On the VapC ribonuclease of Mesorhizobium, the binder covered a surface made of helices and adjoining loops, with a hydrophobic middle and a rim of charged side chains. The binder was a 66-residue miniprotein that met this surface with its second and third helices. All structures here were computed, and every verdict on binding is a prediction drawn from a modelled interface, not a measurement.

Target sequence: MLVLDASILVKLFRDEPDSPLAKAAVIHCAERRIAHLAPGLALYEVLSVALHYGVPFDIPVRLIAALKKTGFRFIEPNAEDLNKAEAIATTKTSAHGFPALADSIYHAMAIVRNGTFLTADKRHFDRTRTFGGVQLLAEWRPD

Starting binder: MSAEEEIERELEAILEEVRKRKGGSPDERFYLALELLDQSEIISPEIYIRIWFRIIEDYLRGRRRE

The two are predicted to dock like this:
């Protein structure tokens, strides 16, 4: 199963260099019936990006509706997820700063469910790869 | 029939119907194409989302030309 973050979702309705990879990952999940999910927090981050680029909210809203037809679900973090997210977000790293809370929640939800947090955020990946359960979009393969 | 053949057939049918509905902005054509996709009898989630992505890609290309 995959946990998708806003960085992946945005690539599905914007033309970015790695958008083909993000689309391939979603197509693969639909083809192989691989569960894929995000918390509701991801929607608000996507809408924030849409505002920044002047994209009408109707476009990401319609994307989400389409994804739900392929097995995508919004799932809210439970107490176990949040405890794990705290461990990730408060970890000391060799890089400057701490992992962002939002990314730590996505990552934790994947770990708790024995899945993978798929992200384009290299800083989060570099800071937290020792926890496992995270994969860069650039390195994603259909298998 | 291969998935690629089904996608091309279904997408062509949608785009032909969009062209019959003369007028409209790129936005209006995009929303009509999505409505037609949702009215289709496509059962496969993979085929559905691949066509959806083809429709958004065409929309984004049209926006850049304008």
């Amino acid at each position: 199963m995959l946990v998708l973050d806003a960085s992946i979702l945005v690539k599905l309705f914007r033309d970015e260099p790695d958008s083909p990879l993000a689309k391939a990952a979603v197509i693969h999940c639909a083809e192989r019936r691989i569960a894929h999910l995000a918390p509701g927090l991801a929607l608000y981050e996507v809408l924030s990006v849409a505002l920044h680029y002047g994209v009408p909210f109707d476009i990401p809203v319609r994307l989400i509706a389409a994804l739900k037809k392929t097995g995508f679900r919004f799932i809210e973090p439970n107490a176990e997820d949040l405890n794990k997210a705290e461990a990730i977000a408060t970890t000391k790293t060799s890089a400057h700063g701490f992992p962002a809370l939002a990314d730590s929640i996505y990552h934790a939800m994947a770990i708790v469910r024995n899945g993978t947090f798929l992200t384009a955020d290299k800083r989060h990946f570099d800071r937290t790869r020792t926890f496992g359960g995270v994969q860069l979009l650039a390195e994603w393969r259909p298998d | 029939m291969s998935a690629e053949e089904e996608i091309e057939r279904e997408l062509e049918a949608i785009l032909e119907e969009v062209r019959k509905r003369k007028g409209g902005s790129p936005d209006e054509r995009f929303y009509l194409a999505l409505e037609l996709l949702d009215q289709s009898e496509i059962i496969s989630p993979e085929i559905y989302i691949r066509i959806w992505f083809r429709i958004i890609e065409d929309y984004l290309r049209g926006r850049r030309r304008e």

In the starting design, which served as the first working design, the binder's third helix laid Ile49, Trp52 and Phe53 across the target's nonpolar patch around Ile27, Leu63 and Ala66. Its second helix brought Phe30, Tyr31 and Leu34 to the target's stretch from Asp58 to Arg62. At the rim, binder Asp38, Glu57 and Arg64 formed salt bridges with target Lys69, Lys23 and Asp15, respectively.

Trial 1, Glu46Lys/Trp52Ala/Tyr59Ile, ranked far worse than the working design. Binder Lys46 turned a like-charge encounter with target Glu31 into a salt bridge. However, Trp52 had covered target Arg62, Leu63 and Ala66, and alanine only grazed Ala66, while the binder's new isoleucine nearly lost hold of target Ile59. The loss of aromatic surface probably outweighed the improved charge pairing.

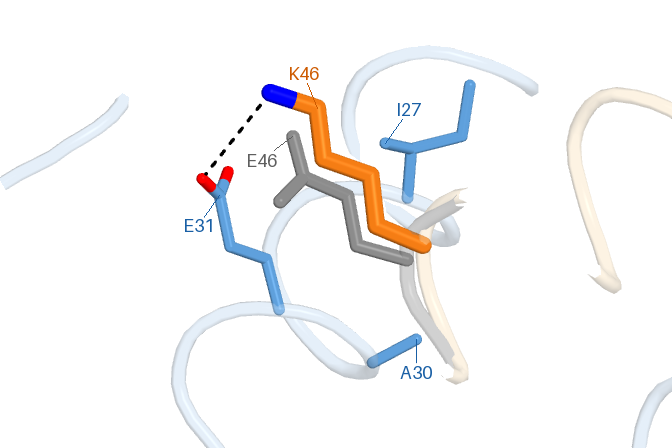
Binder mutation Glu46Lys near target Ile27, Ala30 and Glu31, with the old side chain gray, the new one orange and target residues blue. In every panel, a dashed line is a polar contact in that particular model; some don't hold up in repeat predictions, and the text doesn't count them.

In trial 2, Pro45Trp/Trp52His/Leu60Asn ranked worse. Binder Trp45 added target Lys69 to the proline's contact with Thr70, and Asn60 traded a contact with target Arg14 for a hydrogen bond to the backbone of Phe13. Binder His52 kept target Leu63 and Ala66 but no longer reached Arg62, making this smaller, more polar ring a plausible source of the decline.

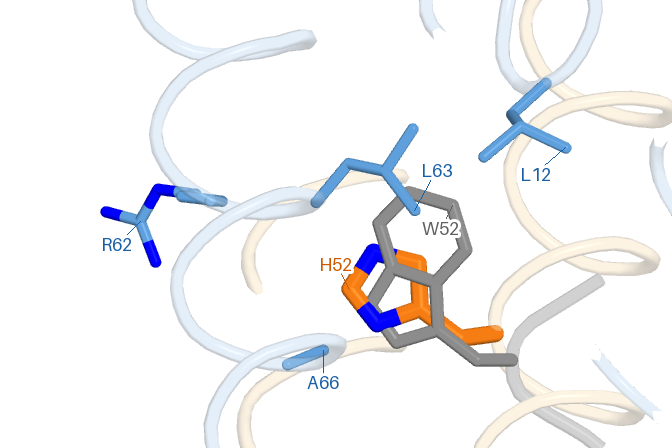
Binder mutation Trp52His with target Leu12, Arg62, Leu63 and Ala66.

Trial 3 introduced Leu34Asp/Pro45Trp/Glu46Asp and ranked better. Binder Asp34 lay against target Arg62 as the leucine had, and added a salt bridge. Where the proline had met only target Thr70, Trp45 spread over Ala30, Arg33, Thr70 and Gly71 and hydrogen-bonded to the backbone of Lys69. Binder Asp46 remained close to the like charge of target Glu31. The new ion pair and the broad indole ring may both have helped, though neither was tested alone. All three mutations entered the working design.

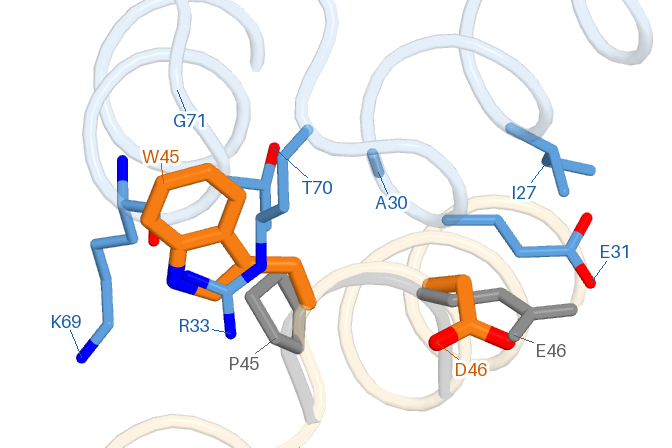
Binder mutations Pro45Trp and Glu46Asp with target Ile27, Ala30, Glu31, Arg33, Lys69, Thr70 and Gly71.

Tyr31Ser/Asp38Glu/Phe53Gln, in trial 4, ranked far worse, and the binder could not be placed reliably on the target. Its Tyr31 had rested on target Asp58 and Arg62, Asp38 had paired with target Lys69, and Phe53 had sat among target Leu12, Lys23, Val26 and Ile27. A polar amide would be expected to suit that largely hydrocarbon pocket poorly, but the new contacts were unknown.

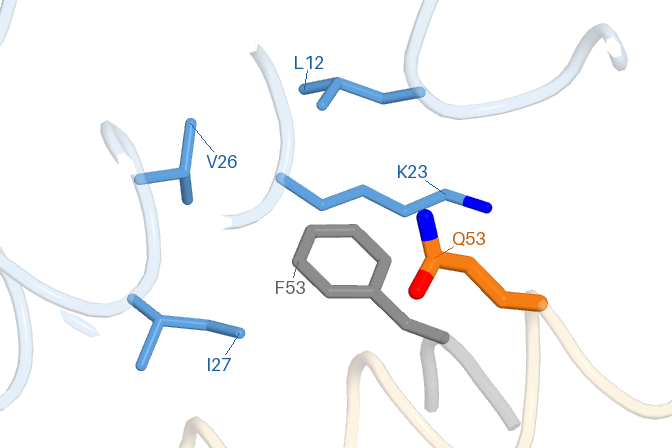
Binder mutation Phe53Gln, laid onto the working design's pose, with target Leu12, Lys23, Val26 and Ile27.

Trial 5, Tyr31Phe/Ile56Tyr/Leu60Trp, came out far worse. Binder Phe31 preserved the tyrosine's contacts. Tyr56 kept the isoleucine's contact with target Phe13, hydrogen-bonded to its backbone and reached target Ile59. Binder Trp60 only brushed target Asp15 and Val55, whereas leucine had lain against Arg14 and Asp15. The bulky rings may have fitted this loop badly, although the contacts did not fully explain so large a drop.

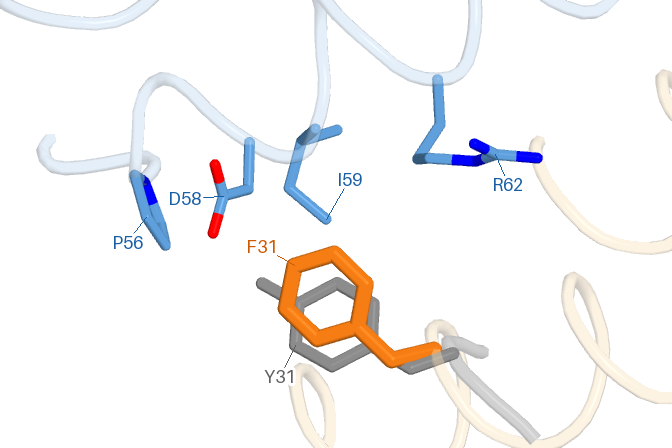
Binder mutation Tyr31Phe with target Pro56, Asp58, Ile59 and Arg62.

With Asp27Ser/Phe30Leu/Arg50Asn, trial 6 ranked far worse. Binder position 27 exchanged a faint contact with target Pro56 for one with Asp58. Leu30 still met target Ile59 and Arg62, and Asn50 still met target Ile27. Farther off, binder Trp45 lost target Ala30, Arg33 and its hydrogen bond, which suggested that the smaller side chains had altered how the binder sat.

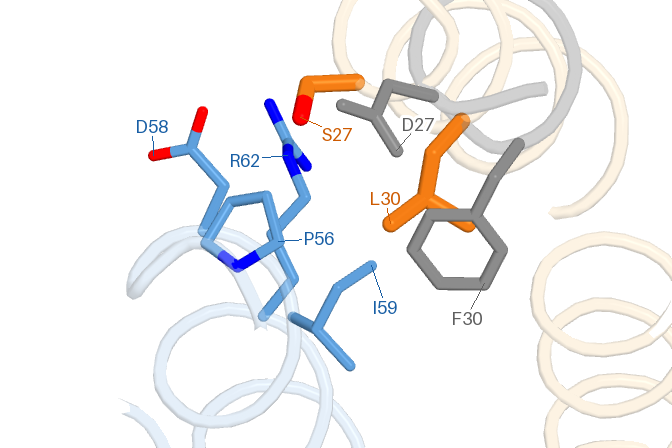
Binder mutations Phe30Leu and Asp27Ser with target Pro56, Asp58, Ile59 and Arg62.

Trial 7 made Tyr31Asn/Asp34Glu/Trp52Val and ranked far worse. Binder Asn31 hydrogen-bonded to target Arg62 and Glu34 kept the salt bridge, but neither lay against the arginine as its predecessor had. Binder Val52 reached only target Ala66. Arginine offers a flat guanidinium group and a hydrocarbon stem as well as a charge, and polar bonds alone apparently did not replace the cover they had lost.

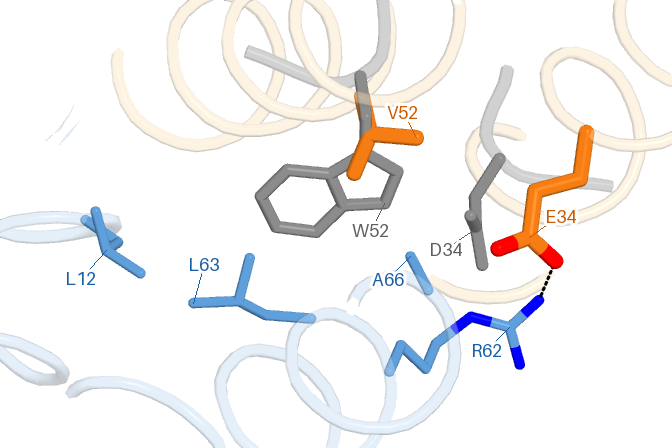
Binder mutations Trp52Val and Asp34Glu with target Leu12, Arg62, Leu63 and Ala66.

Ile49Lys/Phe53Tyr/Tyr59Arg ranked far worse in trial 8 and yielded no dependable model of the complex. Binder Ile49 had lain against target Ile27 and Ala66, Phe53 in the pocket beside target Leu12, and Tyr59 against target Ile59. Each mutation brought a charge or hydroxyl to a largely nonpolar site, where shedding water was likely to be costly.

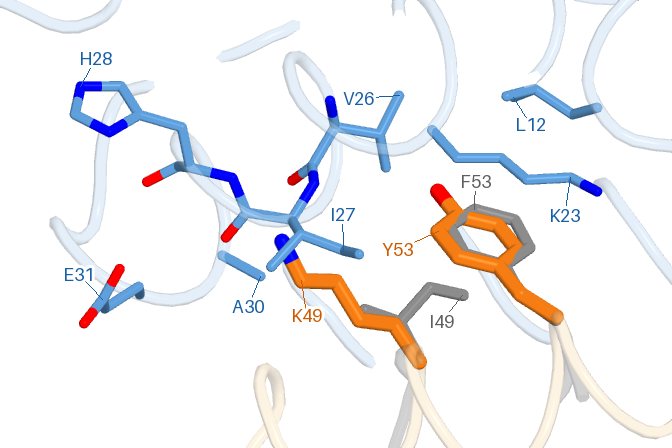
Binder mutations Phe53Tyr and Ile49Lys, laid onto the working design's pose, with target Leu12, Lys23, Val26, Ile27, His28, Ala30 and Glu31.

Trial 9, Asp27Glu/Ile56Thr, ranked worse. Binder Glu27 gave up the aspartate's faint touch on target Pro56, and Thr56 lost the isoleucine's contact with target Phe13. Neither found a lasting partner. Threonine is branched like isoleucine but shorter and more polar, and it probably could not span the gap.

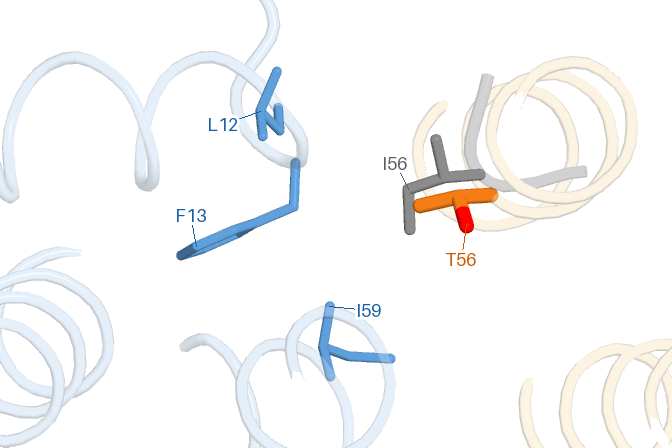
Binder mutation Ile56Thr with target Leu12, Phe13 and Ile59.

In trial 10, Phe30Tyr/Arg63Trp fell far below the working design. Binder Tyr30 kept the contacts with target Ile59 and Arg62 and added a hydrogen bond to the backbone of Ile59. Binder Arg63 had hydrogen-bonded to the backbone of target Gly54 and touched Val55, whereas tryptophan made no stable contact. Losing this link to the loop was the more visible cost.

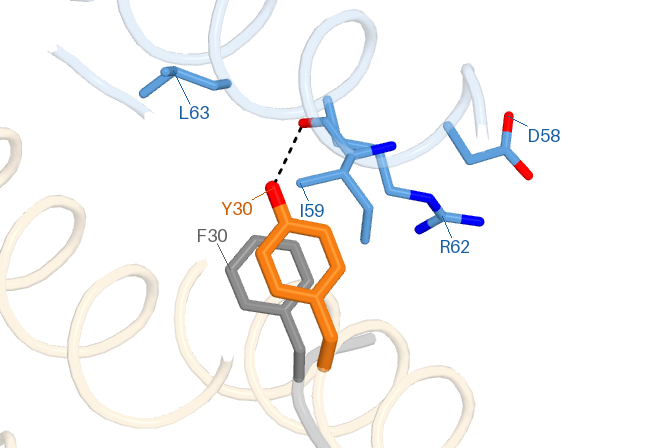
Binder mutation Phe30Tyr with target Asp58, Ile59, Arg62 and Leu63.

Trial 11, Trp52Phe/Arg63Ile, ranked far worse. Binder Phe52 met the same target residues as the tryptophan, though with a smaller ring. Ile63, whose side chain cannot donate a hydrogen bond, lost the target's Gly54 loop, and binder Trp45 slipped off target Ala30 and Arg33. Either mutation could have been responsible.

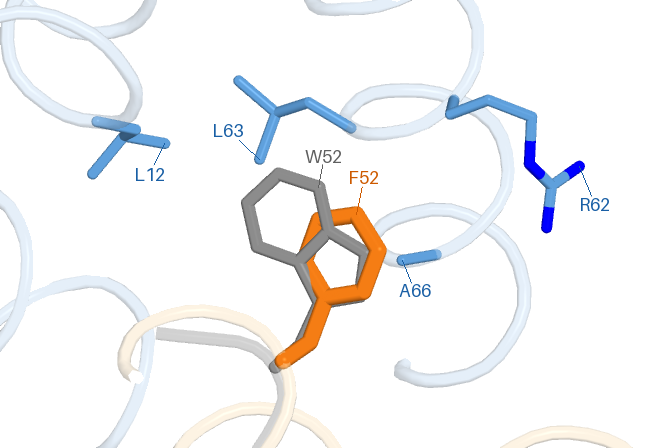
Binder mutation Trp52Phe with target Leu12, Arg62, Leu63 and Ala66.

Asp34Trp/Ile49Thr/Trp52Lys, tested in trial 12, ranked far worse and left the binder's position uncertain. It removed the binder's Asp34 salt bridge to target Arg62 and put polar side chains where Ile49 and Trp52 had covered target Ile27, Leu63 and Ala66. Binder Lys52 may also have been repelled by target Arg62.

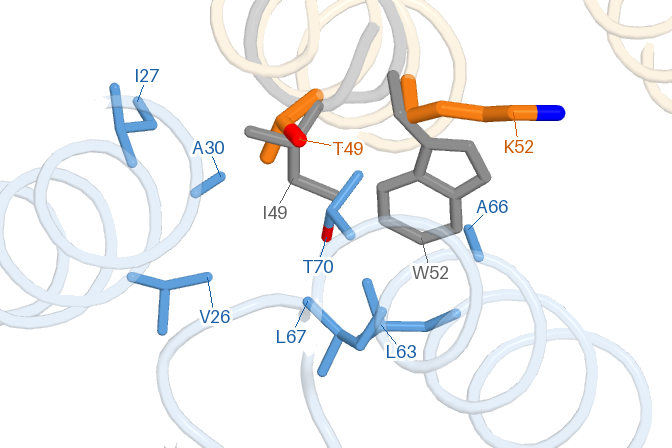
Binder mutations Ile49Thr and Trp52Lys with target Val26, Ile27, Ala30, Leu63, Ala66, Leu67 and Thr70.

For trial 13, Trp45Leu/Ile49Trp/Arg63Thr, the ranking was far worse. Binder Trp49 extended the isoleucine's reach to target Leu63, Leu67 and Thr70, hydrogen-bonding to the threonine. But Leu45 retained only target Ala30 and Thr70, and binder Thr63 lost the Gly54 loop. Extra contact in the middle seemingly did not make up for losses at both ends.

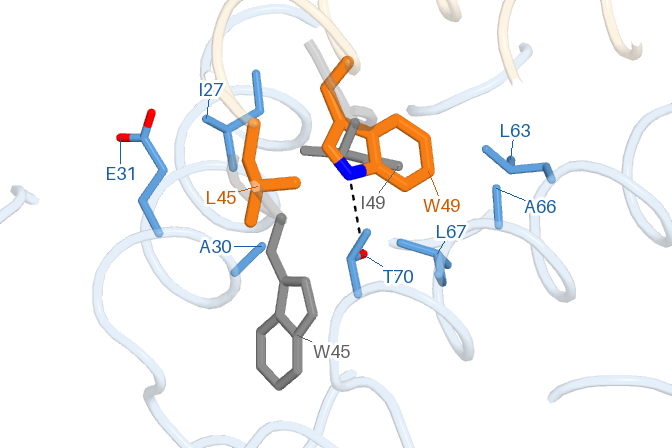
Binder mutations Ile49Trp and Trp45Leu with target Ile27, Ala30, Glu31, Leu63, Ala66, Leu67 and Thr70.

Trial 14, Glu35Asp/Leu60Asn, ranked better. Binder Asp35 preserved the glutamate's salt bridge to target Arg62. Asn60 gave up the leucine's contact with target Arg14, stayed against Asp15, and hydrogen-bonded to both Asp15 and the backbone of Phe13. A small amide suits a loop with exposed polar groups, so it was the likelier contributor. It had also appeared in trial 2, but alongside Trp52His and without the Asp15 bond. Both mutations were carried into the working design.

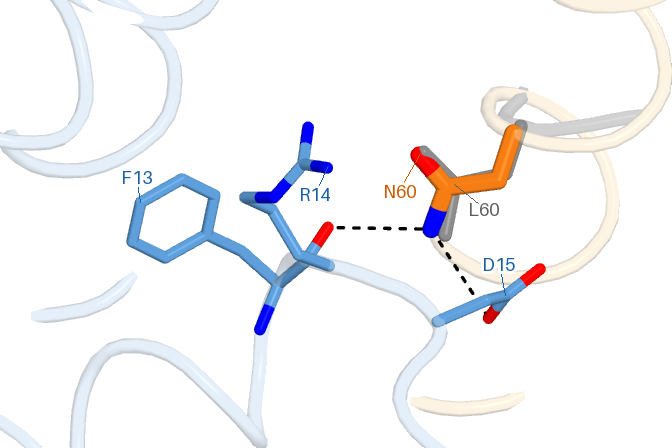
Binder mutation Leu60Asn with target Phe13, Arg14 and Asp15.

In trial 15, Asp27Asn/Ser44Thr ranked far worse. Binder Asp27 had by now settled against target Pro56, which asparagine only skimmed, and position 44 had no stable target contact before or after. Elsewhere, binder Trp45 lost target Arg33 and Gly71, and Asn60 lost its bond to target Asp15. The local changes did not explain the size of the fall.

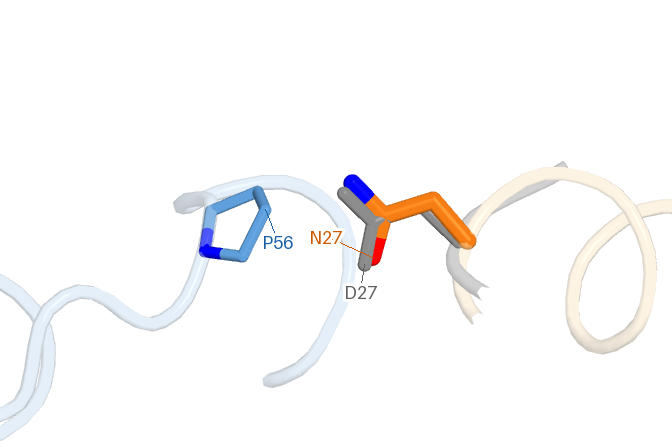
Binder mutation Asp27Asn with target Pro56.

Trial 16, Trp52His/Arg65Ala, ranked worse. As in trial 2, binder His52 held target Leu63 and Ala66 but lost Arg62, and this time Trp45 also left target Ala30, Arg33 and Gly71. Binder position 65 had no lasting target contact in either form, so the histidine was the more probable cause.

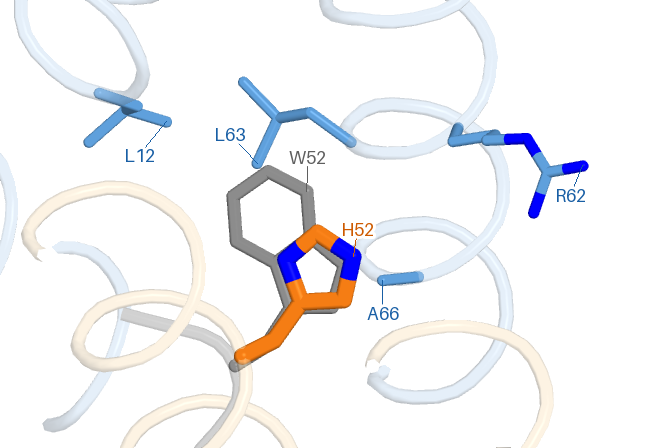
Binder mutation Trp52His with target Leu12, Arg62, Leu63 and Ala66.

The best design overall was that of trial 14, carrying Leu34Asp/Glu35Asp/Pro45Trp/Glu46Asp/Leu60Asn. It ranked better than the start, and its interface was predicted with confidence.

Final binder: MSAEEEIERELEAILEEVRKRKGGSPDERFYLADDLLDQSEIISWDIYIRIWFRIIEDYNRGRRRE

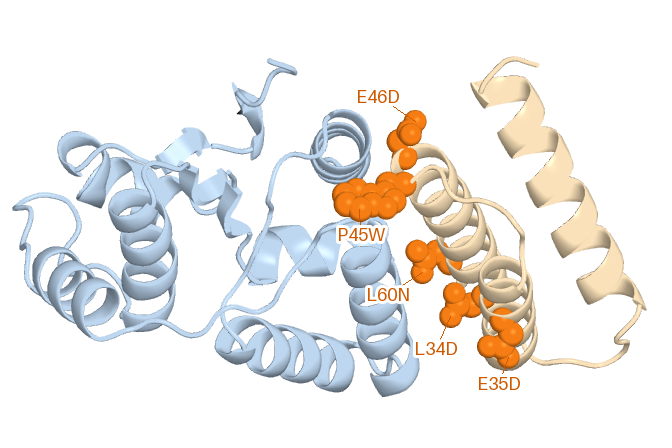
The whole final complex, with the target pale blue, the binder pale orange and side chains that differ from the start as orange spheres.

The predictions favored a hydrophobic core of binder Ile49, Trp52 and Phe53 over target Ile27, Leu63 and Ala66, supported by Ile56 against target Phe13. Around target Arg62 they favored both cover and countercharge, supplied by the binder's Phe30, Tyr31 and Trp52 and its Asp34 and Asp35. At one end, they favored the broad ring of binder Trp45 over target Ala30, Arg33, Thr70 and Gly71. At the other, they favored hydrogen-bond donors, with binder Asn60 facing target Phe13 and Asp15 and binder Arg63 facing the backbone of target Gly54. The rim salt bridges of binder Asp38, Glu57 and Arg64 remained in place.

The predictions disfavored designs that shrank binder Trp52, put polar or charged groups at binder positions 49 and 53, or replaced binder Asp27, Tyr31 or Arg63. Because mutations always came in groups, these preferences were inferred from recurring patterns and were not established for any single residue.